# Shaping a minibinder to a bacterial prolyl isomerase

This site on a peptidyl-prolyl cis-trans isomerase from a Gammaproteobacteria bacterium poses a mixed chemical problem. Exposed backbone and acidic side chains lie beside hydrophobic patches, and a 79-residue binder has to cover the hydrocarbon without leaving polar groups unpartnered. Every structure and binding effect described here is computed from modelled interfaces, not measured.

Target: MDSAYVPGFREEAYAVNDLIARSSDVVVGPGTCIRLHFSILLVDGSEVDSTRGAEPAVFTFGDGSLLPGFENAIAGLREGESAQFEIAARDGFGDCKEVNIQELPIASFAAVGELEPGLVVSFGSPDGELPGVVKAVGKNKAIVDFNHPLAGRALIFDVTILNVRPV

Starting binder: QYEASYFSKDPDKALKKMTKEELIKLLKSMLKNKSWYFIGISIKIKKVADKGIESLSEEELIEIIKEIFEKYLEVYKLQ

Co-folded model of the target and the binder:
Amino acid sequence: MDSAYVPGFREEAYAVNDLIARSSDVVVGPGTCIRLHFSILLVDGSEVDSTRGAEPAVFTFGDGSLLPGFENAIAGLREGESAQFEIAARDGFGDCKEVNIQELPIASFAAVGELEPGLVVSFGSPDGELPGVVKAVGKNKAIVDFNHPLAGRALIFDVTILNVRPV
Amino acid sequence: QYEASYFSKDPDKALKKMTKEELIKLLKSMLKNKSWYFIGISIKIKKVADKGIESLSEEELIEIIKEIFEKYLEVYKLQ
């Protein structure tokens, strides 16, 4: 319905402009699929995890791919944006808790063989396999740390948004 | 109370003794607990197991479980 319509020429120009405008207007949030690169660092710069140099992460907002503290931090970012966030321990993997450092009888490790400090062990529980690290081995007991390795740590979440689109 | 399962000295050897059914059950049990969570591994698992963990081969199941253990230990050592 345009008397001046030239096939391909106007449609191509209009479609390109429309796609660019709509892509730049979409923000990370509920109802979006995100493609991004990230790095997670300790505050001393040690790298914990990264997608850089490999395939980007692709996920839908709210699908559980990111813990809430990380996902909330990137809400509102647009395609092409890079940002760096400090994620406090309580917003990341939680605080270290003394109650998560426990003494267990050596009998609890009967299926495991010789224990030594630094050993990662897993325990069956109603809530799934529970990992812990042997901290010390005594005569009748071992001390096991059940805190997540990143518990108590503030982290740097460095992101580059490659694409954001409605699902 | 707690009964330890143990893989960290030689996870590959221990895992290769398990049936596919046991590997599926173990991985599901690990993923149920947030203590095994790492963002990169979580996203990778969602991609490779898009049709469910049951669709993975024995070799793929072993590799994912090993990656989780290895990441846990690696990050622990950064402390």

The binder begins with a strand alongside target S122 to G124, its second helix against target E129, a central loop leading into the third helix, and its fourth helix over target V120 and P149. Each variant is built on the current lead, initially this starting design, and compared with it. All edits are to the binder.

## The central loop and flanking helices

W36V, K46R and K47Y together bring a large predicted loss. In the loop, W36 lies against target E129 and P131 and hydrogen-bonds to the E129 backbone. Valine keeps P131 and finds target H148, but gives up E129. Neither new third-helix residue holds a steady contact, and the pose shifts, so the tryptophan may be an anchor.

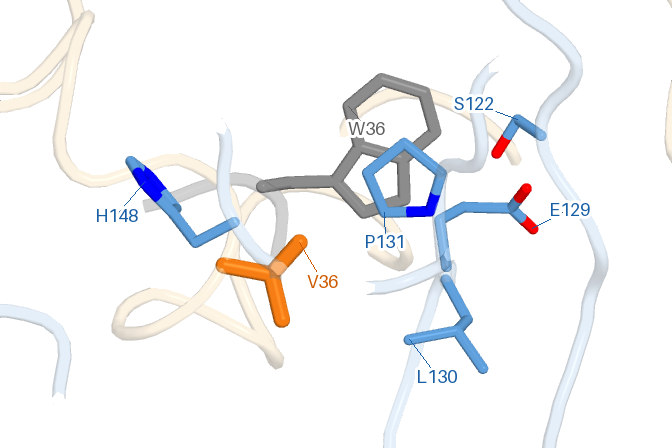
Binder edit W36V near target E129, P131 and H148, with the old side chain gray, the new one orange and target residues blue. These views use one predicted model apiece and draw its polar contacts as dashes; some don't hold up in repeat predictions, and the text doesn't count them.

S29A, S35Y and I39F come out far behind in the prediction. F39 adds target L67 and F93 to the hydrophobic pocket that isoleucine occupies, and Y35 also reaches further. But A29 loses a hydrogen bond to the target E129 backbone, and binder K32 lets go of target P126 to G128. Extra packing apparently does not compensate.

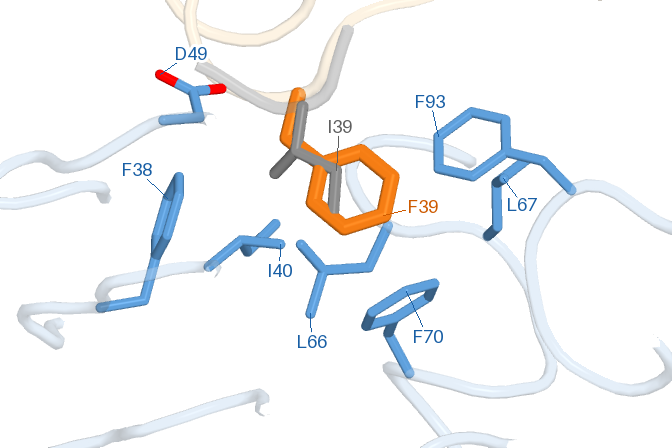
Binder edit I39F among target F38, I40, L66, L67, F70 and F93.

S8A, L26Y and Y76L yield a predicted gain and become the current lead. On the second helix, Y26 keeps leucine's contact with target E129 and adds a hydrogen bond to target S122, plausibly the useful change. L76 still touches target V133, while A8 surrenders a bond to the target V120 backbone. Binder K71 also gains a salt bridge with target D49.

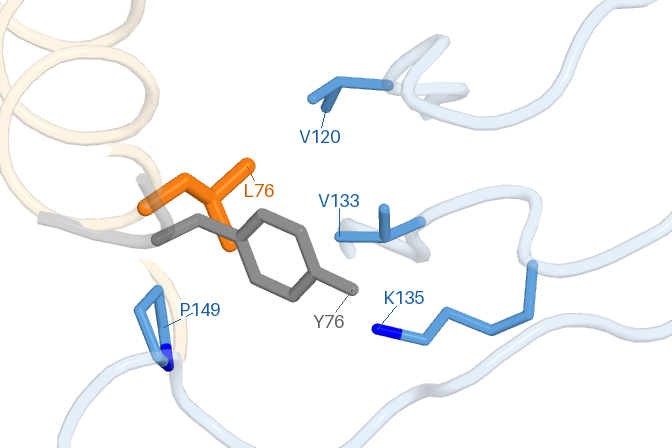
Binder edit Y76L beside target V120, V133 and P149.

With E3Q, N33R, Y72V and L73F, predicted binding is greatly reduced. Y72 spreads from the fourth helix over target V120, P131, V133 and P149, and valine reaches only V120 and P149, which suggests this patch needs a broad side chain. F73 still meets V120, R33 moves from target E129 to L67, and Q3 adds contact with target S108.

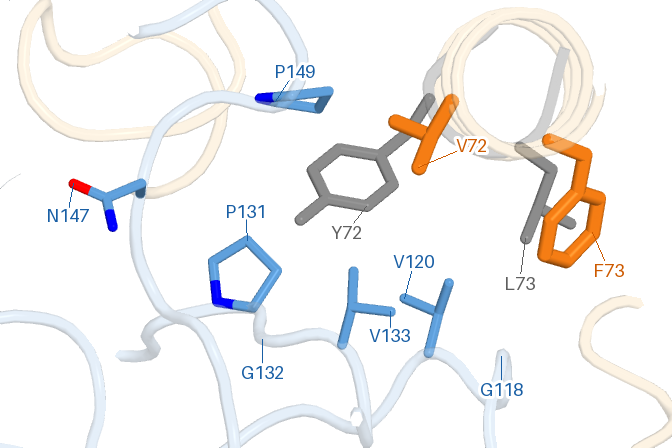
Binder edits Y72V and L73F by target V120, P131, V133 and P149.

Q1G, N33E, S35P and F69Y make a variant less likely to bind, by the model. E33 leaves target E129 for L130, perhaps because like charges repel, and binder S29 loses its bonds to the E129 backbone. P35 adds L130, Y69 only grazes the target V120 that phenylalanine rests on, and position 1 has little contact either way.

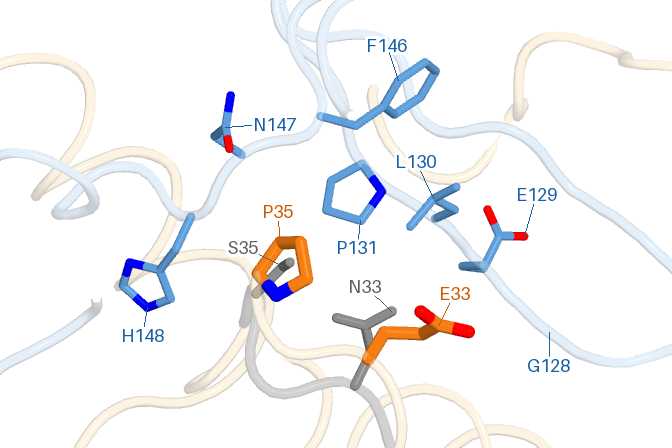
Binder edits S35P and N33E near target E129, L130 and P131.

E3D, I43N and L73R come out behind in the prediction. D3 loses the backbone pairing with target G124, N43 keeps target A57 but not S65, and R73 scarcely reaches target V120. Trading two hydrophobic helix residues for polar ones probably suits these surfaces poorly.

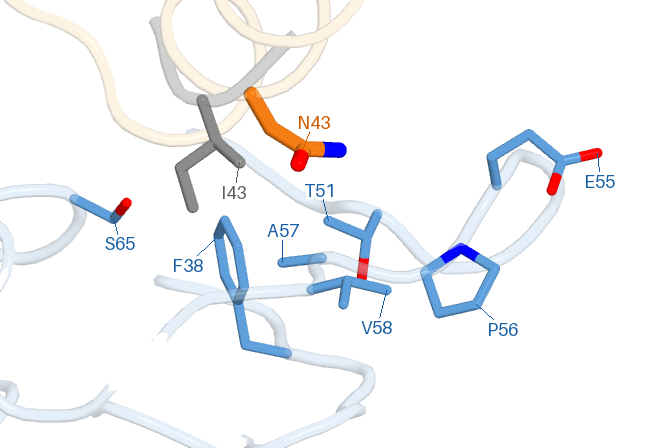
Binder edit I43N beside target A57, V58 and S65.

## The paired strand and its supports

Q1A, S5Y, M30R and F38M give a predicted loss. S5 pairs with the target S122 backbone and hydrogen-bonds to target E129; tyrosine does neither, possibly for lack of room. M38 retains target H148 but drops P149, and A1 has no steady contact. R30 gains a salt bridge with E129, which does not rescue the combination.

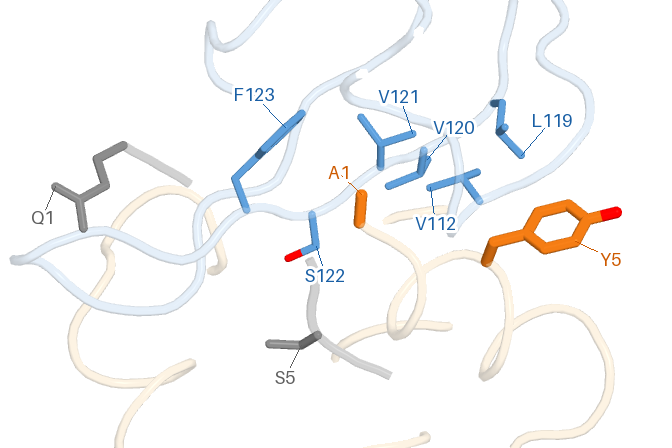
Binder edits S5Y and Q1A near target V112, S122 and F123, with the old binder laid onto the new pose.

A4P, Y6I and D10N improve predicted binding, and all three are carried forward. Where alanine touches target F123, proline also meets S108 and F109. I6 pairs with the target S122 backbone, whereas Y6 has no steady contact in the preceding lead, and N10 stays off the interface. Proline's rigidity and isoleucine's preference for strands may together seat this segment better.

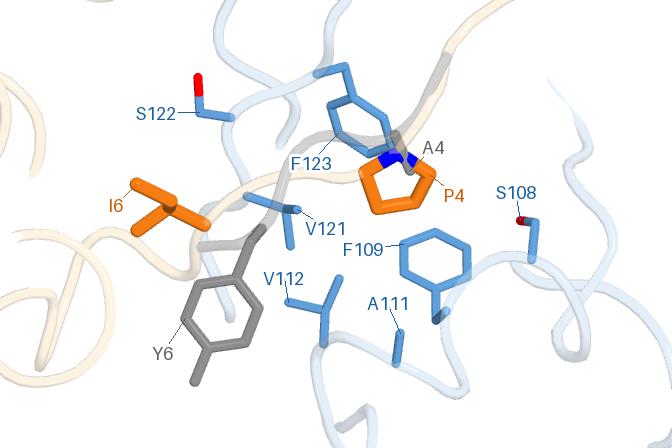
Binder edits A4P and Y6I beside target S108, F109, S122 and F123.

F38R, K47R, L73A and V75I reduce predicted binding. The binder's F38 ring covers target H148, P149 and L150, and arginine abandons them for L67. A73 no longer reaches target V120, I75 loses target V48, and R47 merely brushes the surface. The likely cost is hydrophobic cover.

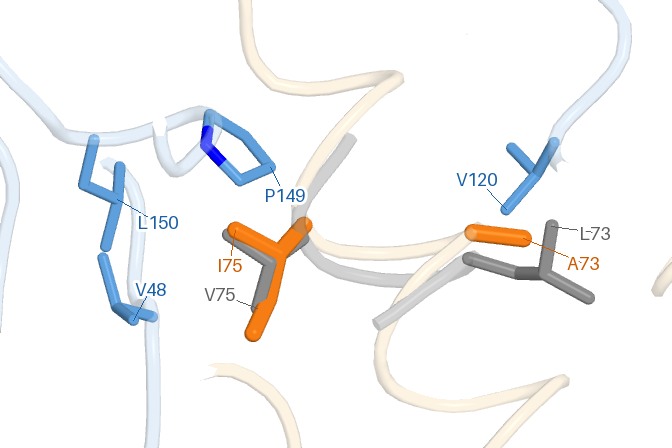
Binder edits V75I and L73A near target V48, V120, P149 and L150.

E3Q, I6T and S42T fall behind in the prediction. Q3 and T6 lose their backbone bonds to target G124 and S122, while position 42 stays marginal. Glutamine keeps its G124 bond in the earlier E3Q variant, so the loosened pairing seems to depend on its neighbours.

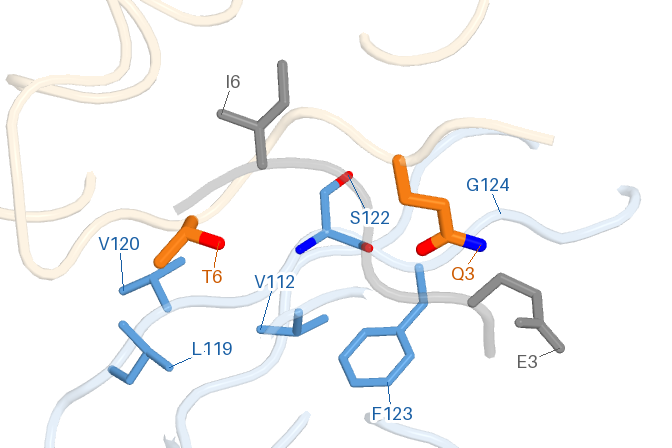
Binder edits E3Q and I6T along target S122, F123 and G124, with the old binder laid onto the new pose.

Y2Q, F7T and Y26T produce a predicted loss. Y2 lies across target Q102, L104, F123, S125, L130 and F146, and glutamine keeps only F123. F7 spans the target V112 to V121 patch, where threonine keeps only V112. T26 loses the bond to target S122. All three edits remove a ring, so the blame cannot be divided.

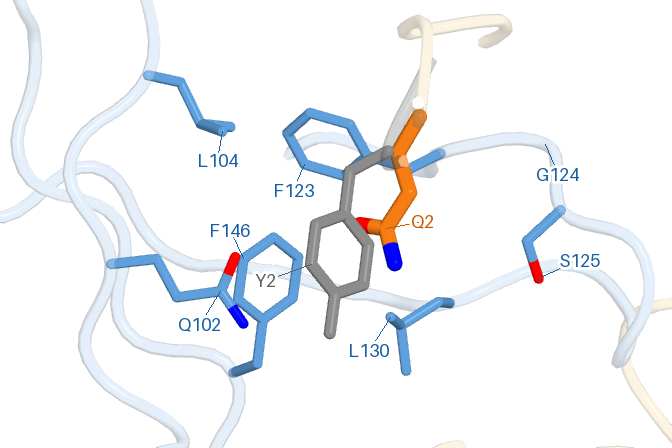
Binder edit Y2Q among target Q102, L104, F123, L130 and F146.

E3I, S5T, K47Q and L76Y come out ahead in the prediction and form the current lead. I3 and T5 preserve the strand's hydrogen bonds, and T5 adds packing against target E129; both are beta-branched, which may steady the strand. Q47 bonds to the target V58 backbone, where lysine has no steady partner. The restored Y76 covers target V120 as well as V133.

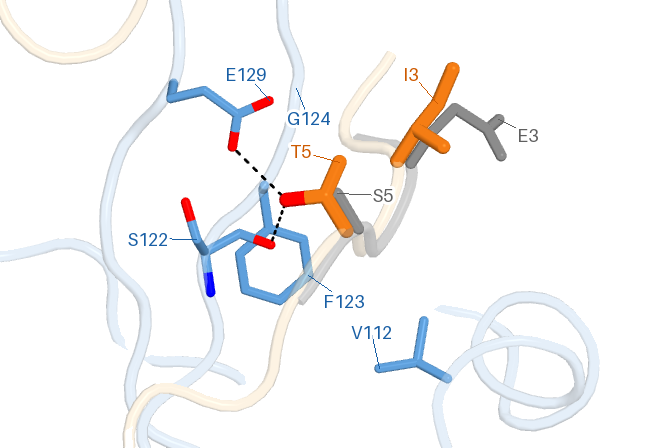
Binder edits S5T and E3I beside target S122, G124 and E129.

## The fourth helix and the surrounding patches

I3K, K71R and Y76F cause a large predicted loss despite two conservative swaps. K3 keeps its pairing with target G124. R71 still bonds to the target V48 backbone but loses the D49 salt bridge, and F76 moves from target V120 and V133 to V48, P149 and L150. Since leucine serves at 76 in an earlier lead, the missing hydroxyl alone is an unlikely explanation.

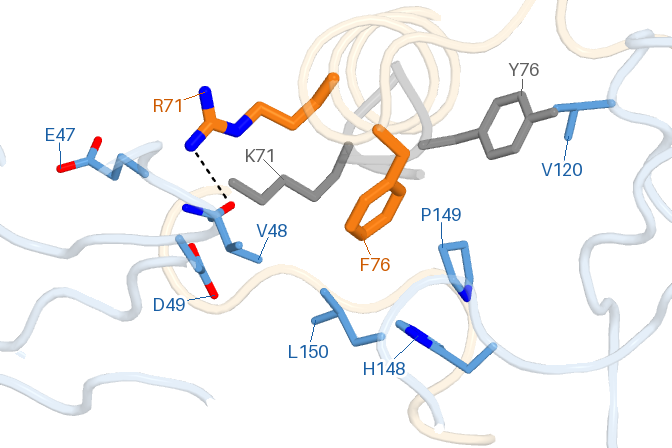
Binder edits Y76F and K71R near target V48, D49, V120, P149 and L150.

F7S, S29K, K71L and Y76M leave the binder much less likely to bind, by the model. S7 only skims the hydrophobic patch that phenylalanine fills. K29 loses a bond to the target E129 backbone, L71 forfeits both polar links to target V48 and D49, and M76 trades target V120 for P149. Several separate footholds seem to weaken at once.

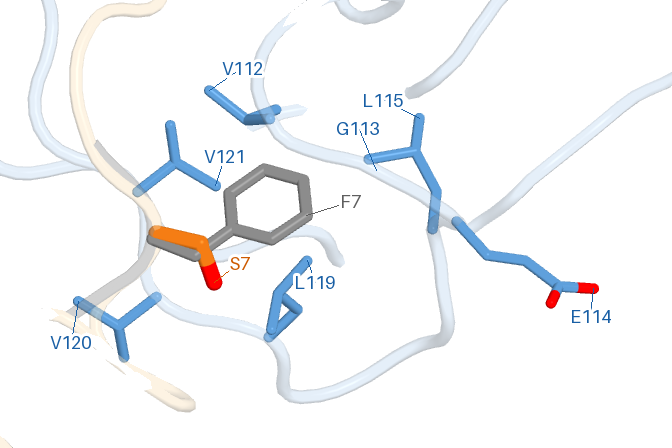
Binder edit F7S by target V112, L115, L119 and V121.

Predicted binding is reduced by Q1I, F38V and F69M. V38 touches target D49 instead of H148, P149 and L150, and binder I39 loses its D49 bond and L66 contact. M69 slips from target S122, while position 1 remains peripheral. As with methionine and arginine at 38, valine covers less of that loop, arguing for the ring.

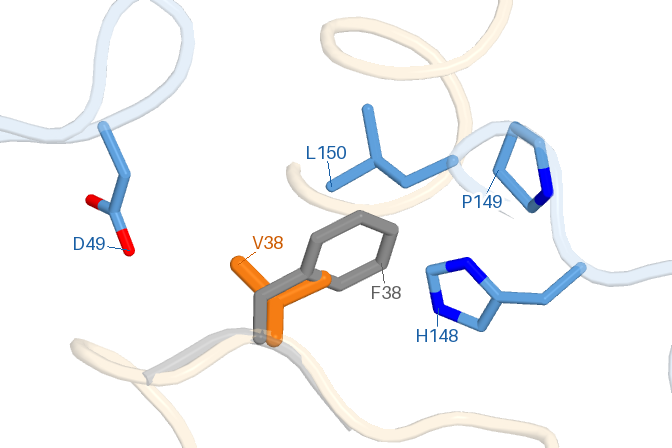
Binder edit F38V near target D49, H148, P149 and L150.

P4L, S29V and L78F end up far behind in the prediction. L4 loses proline's seat on target S108, F109 and F123, and binder Y2 sheds much of its packing. V29 no longer hydrogen-bonds to target E129. F78 gains target L42, S46 and R153, apparently too little to offset the losses.

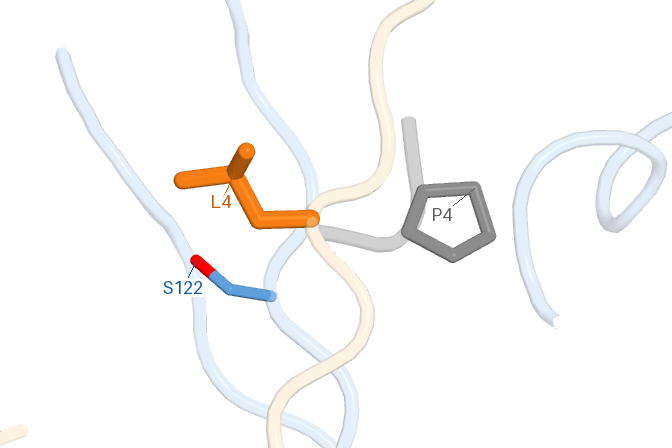
Binder edit P4L near target S122, with the old binder laid onto the new pose.

## The interface as a whole

The best design carries E3I, A4P, S5T, Y6I, S8A, D10N, L26Y and K47Q, with position 76 back at tyrosine. It comes out far ahead of the start in the prediction, and its modelled interface is confident.

Final binder: QYIPTIFAKNPDKALKKMTKEELIKYLKSMLKNKSWYFIGISIKIKQVADKGIESLSEEELIEIIKEIFEKYLEVYKLQ

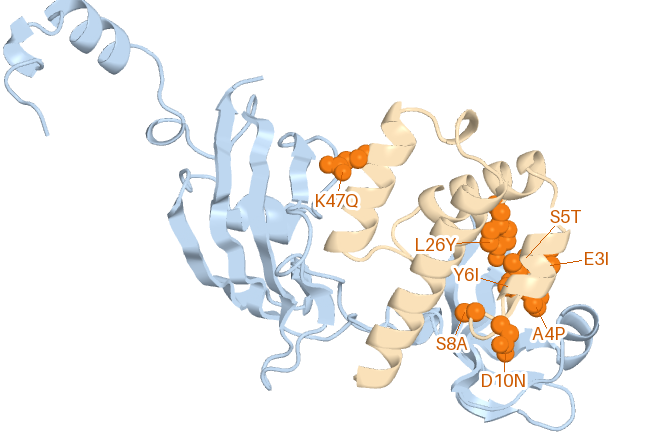
The final complex, with the target pale blue, the binder pale orange and side chains that differ from the start as orange spheres.

Because edits always come in groups, preferences at single positions are inferences. The predictions favor a binder strand paired with target V120 to G124, with proline at 4, beta-branched residues at 3, 5 and 6, and rings at 2 and 7 covering the adjacent hydrophobic patches. Around target E129 they favor hydrogen-bonding binder residues: T5, Y26, S29 and W36.

Elsewhere, they favor binder Y37 and I39 against the target's hydrophobic pocket, F38 on the H148 loop, and Y72, L73 and Y76 over the V120 and V133 surface, with K71 meeting target D49 and Q47 the target V58 backbone. They argue against shrinking the contacting rings, putting charge on hydrophobic patches, replacing S29, or buying extra packing at the expense of backbone hydrogen bonds.